The starting design was a 125-residue nanobody set against the largely helical small ribosomal subunit protein bS20 from Candidatus Omnitrophota. All structures here, and every gain, loss or tie, are computed estimates rather than measurements.

Target: MPQRKCASKRLRVDKTRSLANAEKRSQIKKEIKNFRSLVTQGKIDEAKAQLKAVFAKLDRAVSKGILHKNTASRRKSYLSRVLNKKA

Starting nanobody: QVQLVESGGGVVQPGRSLRLSCAASGSTSNIFIMGWYRQAPGKQRELVASILIGYGKTNYADSVKGRFTISRDNSKNTMYLQMNSLKPEDTAVYYCYASSANLRLRLRLNINDYWGQGTQVTVSS

Computed backbone of the complex, before any changes:
């Protein structure tokens, strides 16, 4: 257990922030899964809107330090390829 | 960038058929979907049918399922809507639609929507 009040507060705040960031990463993963589902169902207007929303969330996650920029870039490239897949 | 030109509209009696065509030209390599919307007088524009270019997956409005068929010539940038068993409620201006998606500099998503000029379909006695 931390012995100092400052250190104990920092540990509790860091844990809370880490859990919140993990939840936000999980939300992004669910939205990517939803995008893929919309594409395979042929719900194109919804898929376009979802793609734009996921791109915006990826950008925000990078700016807030929730995701590394390289991870976000790989996910953006993946999402674009899903949409532009050739048979 | 992308130009869409519809053809095939006209006036027909109920129960008859029409085939709409949409030719796409220009920068067509990033088109991922094509489709048909329609707008009847006093109504909002609605999706009639769409086709995902890479997957071949089609989607239809409930009101046209089993009567309309969307198809595409793989060797050309031409899309078709076969409209069978036409009803007076199918009367509308039909618009060809396409959308492209590409990644621009710094992986910025660029989605562009393209519309044709519309072709009138009138189903009446």
């Amino acid at each position: 257990m931390p012995q100092r009040k400052c250190a104990s507060k920092r540990l509790r705040v860091d844990k809370t922030r880490s859990l919140a960031n993990a939840e936000k990463r999980s939300q992004i993963k669910k939205e990517i899964k939803n995008f893929r589902s919309l594409v395979t169902q042929g719900k194109i207007d919804e898929a376009k809107a979802q793609l734009k929303a996921v791109f915006a969330k990826l950008d925000r996650a990078v700016s807030k330090g929730i995701l590394h920029k390289n991870t976000a870039s790989r996910r953006k490239s993946y999402l674009s390829r899903v949409l532009n897949k050739k048979a | 960038q992308v130009q869409l030109v519809e053809s095939g509209g006209g006036v027909v009696q109920p129960g008859r058929s029409l085939r709409l065509s949409c030719a796409a030209s220009g920068s067509t390599s990033n088109i991922f979907i094509m489709g048909w919307y329609r707008q009847a007088p006093g109504k909002q524009r609605e999706l009639v049918a769409s086709i995902l270019i890479g997957y071949g997956k089609t989607n239809y409005a409930d009101s046209v399922k089993g009567r309309f068929t969307i198809s595409r010539d793989n060797s050309k940038n031409t899309m078709y809507l076969q409209m069978n068993s036409l009803k007076p409620e199918d009367t509308a201006v039909y618009y060809c639609y396409a959308s492209s998606a590409n990644l621009r500099l710094r992986l910025r998503l660029n989605i562009n929507d393209y519309w044709g000029q519309g072709t009138q379909v009138t189903v009446s006695s």

Numbering runs sequentially along each chain, with no antibody scheme. The nanobody's CDR3 laid L103, L107, L109 and I111 across a target surface that included L51, K52, F55, S73 and S80. CDR1 placed F32 against target K48 and L83, and I33 against I44, while CDR2 reached from target V39 to the C-terminal tail. Binder Y97 and D113 held target K48 with a hydrogen bond and a salt bridge, and framework Y37 hydrogen-bonded to target D45.

Each candidate was built on and compared with the parent, the best design up to that point.

## Candidate 1: position 101

Changing A to L at position 101, in CDR3, was predicted to be helpful. Alanine had only grazed target L83 and N84. Leucine packed against S80 and L83 and gained a backbone hydrogen bond to N84. The larger nonpolar side chain probably filled space that a methyl group left open. This became the parent.

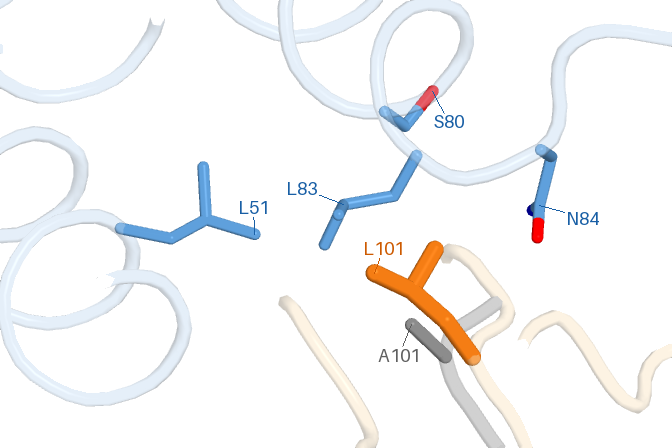
A to L at position 101 beside target S80, L83 and N84, with the old side chain gray, the new one orange and target residues blue. In every panel, a dashed line is a polar contact in that particular model; the text follows the consensus of the predictions, so the two can differ.

## Candidate 2: position 54

With G to R at position 54, in CDR2, predicted binding was stronger. Glycine had brushed the target's tail, whereas arginine hydrogen-bonded to the backbone of target R81 and lay against K85, a contact binder Y55 gave up. Adding a positive charge beside basic residues looks unpromising, but arginine's long stem may have supplied useful packing. The substitution was kept.

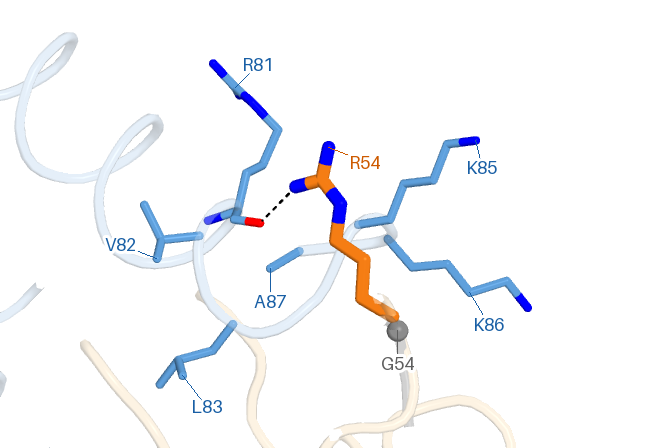
G to R at position 54, with target residues R81 through A87.

## Candidate 3: positions 32 and 55

F to I at position 32, together with Y to I at position 55, was predicted to be very harmful. In CDR1, I32 kept target L83 and N84 but lost K48. In CDR2, Y55 had packed against target V82 and hydrogen-bonded to its backbone, while isoleucine hardly reached it. Either loss could have mattered, and the pair was dropped.

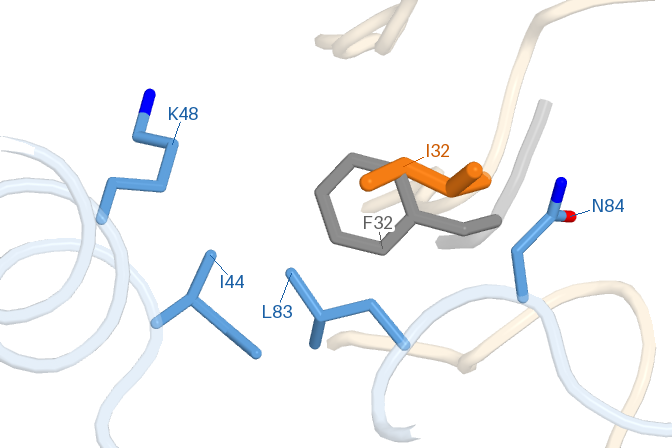
F to I at position 32, near target I44, K48, L83 and N84.

## Candidate 4: positions 33 and 57

Predicted binding was stronger after I to V at position 33 and K to R at position 57. The smaller V33, in CDR1, still rested on target I44. In CDR2, R57 retained lysine's packing against target T40 and added a hydrogen bond to its backbone. That bond is a plausible contributor, but neither substitution was tested alone. Both passed into the new parent.

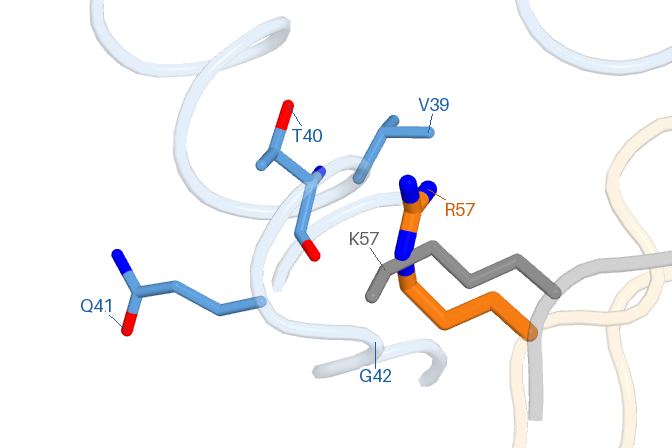
K to R at position 57, alongside target V39, T40, Q41 and G42.

## Candidate 5: position 101

L to R at position 101 made predicted binding much weaker. Leucine had sat against target S80 and L83, but with arginine the complex could not be modelled reliably. A long, charged side chain may be hard to accommodate against L83. The parent kept leucine.

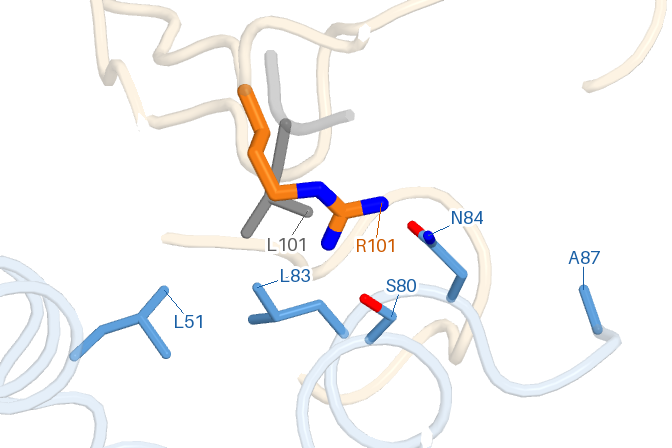
L to R at position 101, near target L51, S80, L83 and N84.

## Candidate 6: position 32

Substituting F to L at position 32 was predicted to be very harmful. Phenylalanine had spanned target K48, L83 and N84, and the leucine version gave no trustworthy arrangement to inspect. Since both residues are hydrophobic, the ring's size or flat shape probably mattered. F32 stayed.

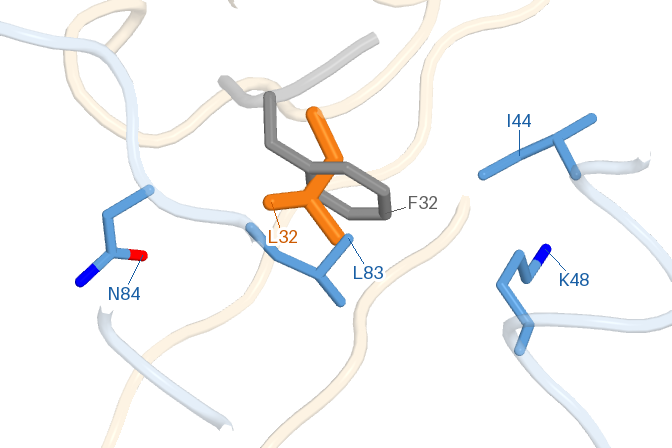
F to L at position 32, with target I44, K48, L83 and N84.

## Candidate 7: position 109

For L to F at position 109, in CDR3, predicted binding was far weaker. The ring kept target K52 and F55 but lost L51. Binder L107 gained a backbone hydrogen bond to target K76, while binder R54, Y55 and L103 each lost a packing contact. The bulkier residue may have shifted how the whole nanobody sat, and it was discarded.

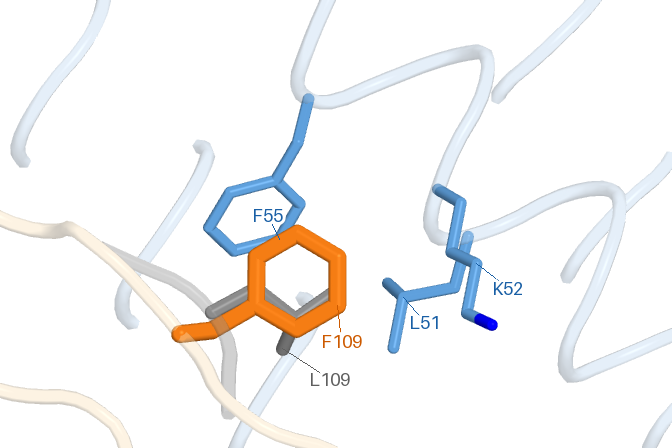
L to F at position 109, facing target L51, K52 and F55.

## Candidate 8: positions 52 and 101

Combining L to Y at position 52 with L to G at position 101 was predicted to do major harm. L52, in CDR2, had packed against target V39 and I44, and L101 against S80 and L83. The altered complex had no dependable model. Crowding at one site or a gap at the other could explain this, but the two cannot be separated. Both leucines remained.

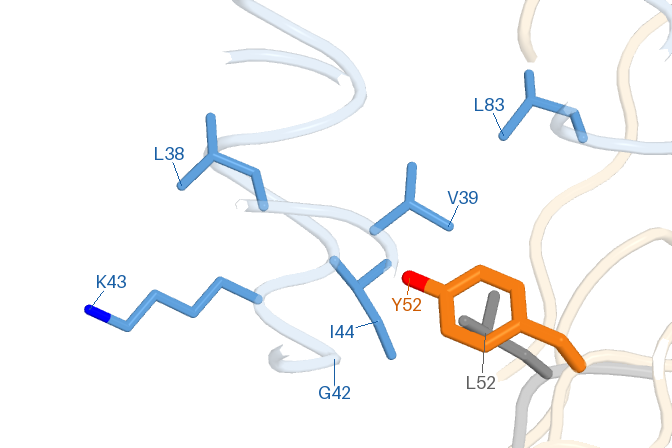
L to Y at position 52, near target V39, I44 and L83.

## Candidate 9: position 101

L to I at position 101 was predicted to be harmless. Isoleucine preserved the packing against target S80 and L83 without the backbone hydrogen bond to N84, suggesting that nonpolar contact counted for more than that bond. With nothing gained, the parent stood.

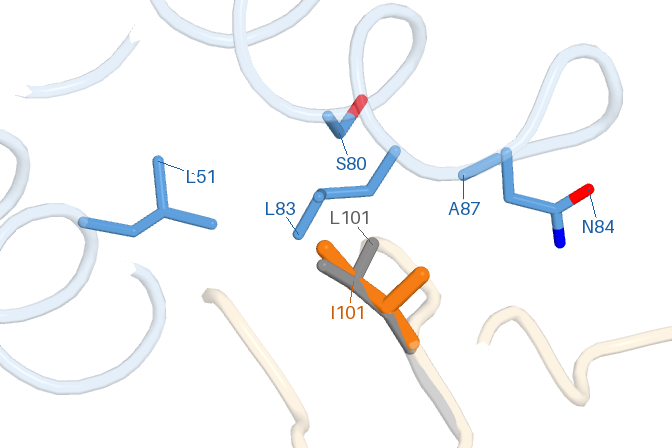
L to I at position 101, beside target S80, L83 and N84.

## Candidate 10: position 32

Predicted binding became much weaker with F to S at position 32. Serine still touched target L83 and N84 but, like isoleucine earlier, missed K48. The ring probably earned its place by reaching both sides of this site, covering the hydrocarbon stem of K48 as well as L83. It was retained.

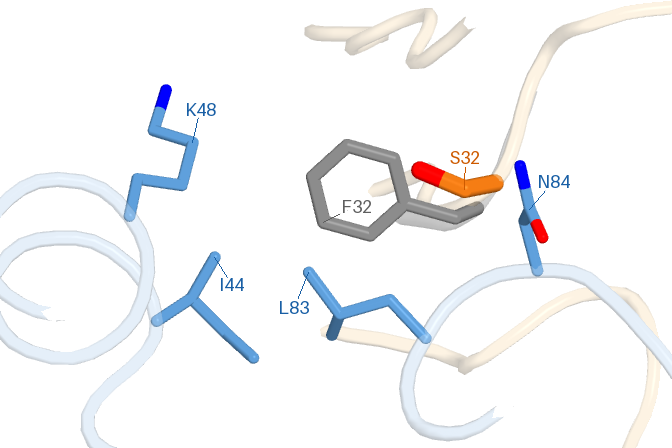
F to S at position 32, among target I44, K48, L83 and N84.

## Candidate 11: position 55

Y to P at position 55 was predicted to be severely harmful. Tyrosine's packing and hydrogen bond at target V82 vanished, and proline made no lasting contact with the target. Binder F32 also lost target N84. Besides being short, proline restricts the backbone and may have distorted CDR2. The parent was unchanged.

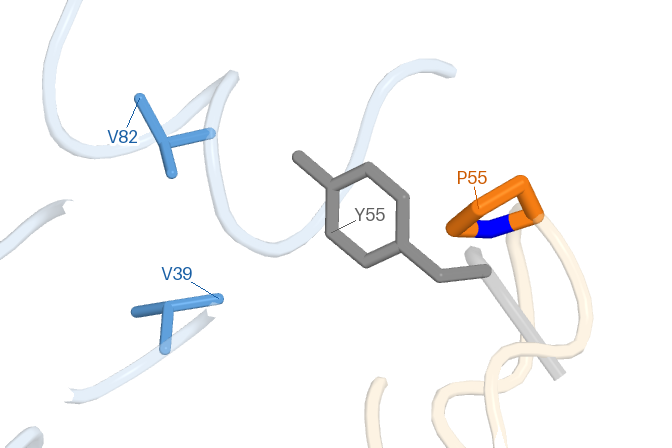
Y to P at position 55, with target V39 and V82.

## Candidate 12: position 54

R to V at position 54 left predicted binding weaker. Valine kept target K85 but lost the hydrogen bond to the R81 backbone. Binder Y55 picked up contacts with both, while binder L101 lost its bond to target N84. A short side chain branching close to the backbone may suit this spot poorly. Arginine stayed.

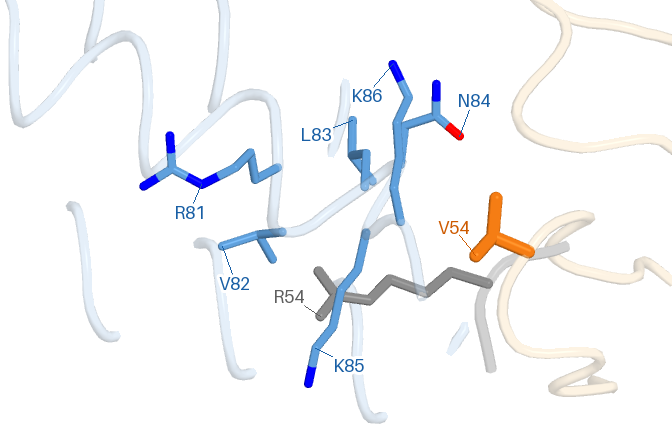
R to V at position 54, with target residues R81 through K86.

## Candidate 13: position 59

The substitution N to S at position 59, in CDR2, was predicted to be neutral. Asparagine had packed against target G42 and hydrogen-bonded to its backbone, whereas serine only skimmed Q41 and G42. Binder R57 lost its bond to target T40 too, so these polar contacts were apparently dispensable. Serine was not adopted.

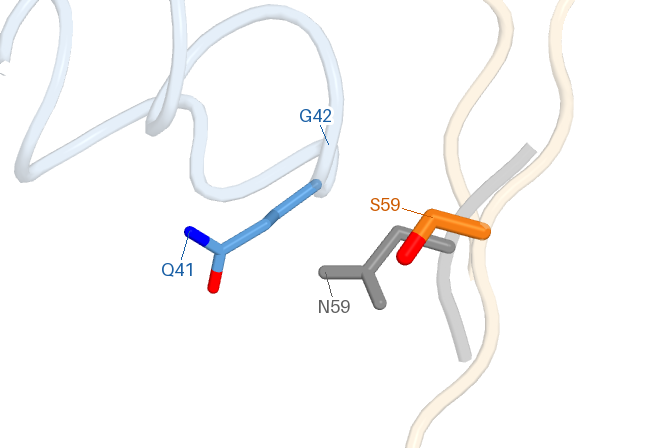
N to S at position 59, next to target Q41 and G42.

## Candidate 14: position 109

After L to I at position 109, predicted binding was far weaker. Isoleucine held target L51 and F55 but lost K52, and binder F32 and L101 both lost contacts with target N84. The two side chains are isomers, so shape was the likely issue: only leucine had reached L51, K52 and F55 together. It remained in place.

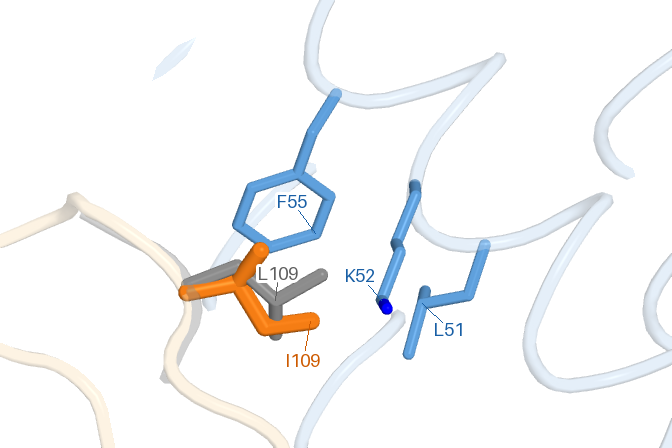
L to I at position 109, against target L51, K52 and F55.

## Candidate 15: position 101

Going from L to V at position 101 was predicted to be harmless. Valine gave up target S80 and the bond to N84 but still packed against L83. That contact, shared by leucine, isoleucine and valine and only faint with alanine, seemed to be the important one. The parent kept L101.

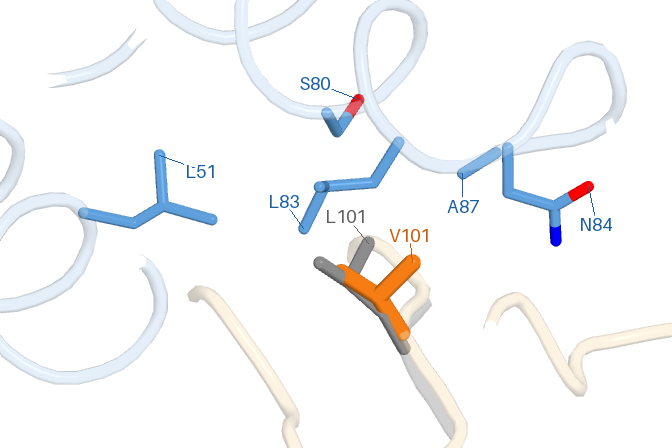
V in place of L at position 101, near target S80, L83 and N84.

## Candidate 16: position 55

Y to A at position 55 was predicted to be harmful. Alanine lost target V82 and only brushed the tail. Binder R54 traded target R81 and K85 for N84, which binder F32 no longer touched. The cost was smaller than with proline, consistent with losing tyrosine's contacts without constraining the loop. Y55 was kept.

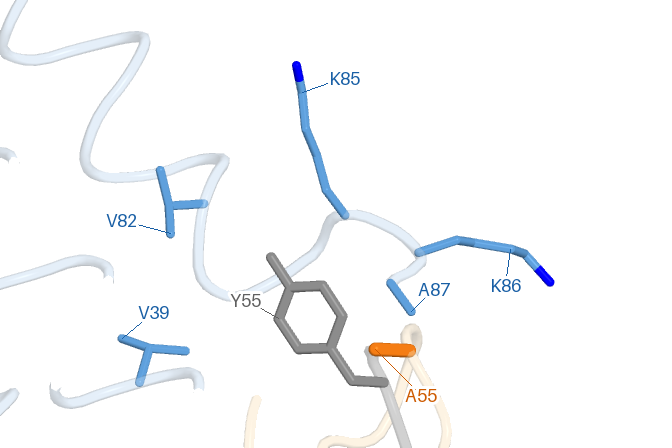
Y to A at position 55, with target V39, V82 and K85 through A87.

## Candidate 17: position 54

With R to L at position 54, predicted binding was about the same. Leucine packed against target K85 without bonding to R81. Binder N30 gained a hydrogen bond to target N84, while binder F32 and Y55 lost packing on N84 and V82, respectively. Since leucine matched arginine where glycine and valine fell short, reach may have mattered more than charge. The parent was retained.

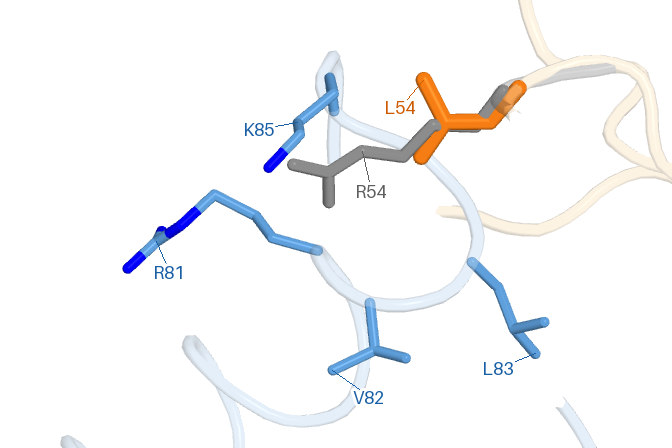
R to L at position 54, near target R81, V82, L83 and K85.

## The final design

The best design was candidate 4, carrying I to V at position 33, G to R at 54, K to R at 57 and A to L at 101. Its predicted binding was much stronger than the start's, and its interface was modelled with confidence.

Final nanobody: QVQLVESGGGVVQPGRSLRLSCAASGSTSNIFVMGWYRQAPGKQRELVASILIRYGRTNYADSVKGRFTISRDNSKNTMYLQMNSLKPEDTAVYYCYASSLNLRLRLRLNINDYWGQGTQVTVSS

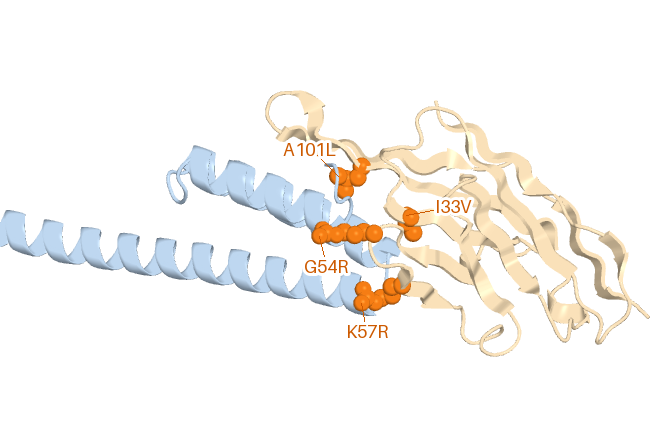
The final complex, with the target pale blue, the binder pale orange and side chains that differ from the start as orange spheres.

## What this target wants

The predictions favor three closely fitted binder side chains: phenylalanine at 32 spanning target K48 and L83, tyrosine at 55 against target V82, and leucine at 109 across target L51, K52 and F55. They allow more freedom at binder 101, where leucine, isoleucine or valine can cover target L83, and at 54, where arginine or leucine can lie against target K85. Position 59 tolerates serine.

V33 and R57 are favored as a pair. The polar contacts from binder Y37, Y97 and D113 to target D45 and K48 appeared in both the starting and final designs, though their importance went untested.

The predictions argue against smaller residues at binder 32 or 55, valine or glycine at 54, arginine at 101, and even conservative swaps at 109. On this target they favor well-fitted packing over extra hydrogen bonds, several of which were lost at no evident cost.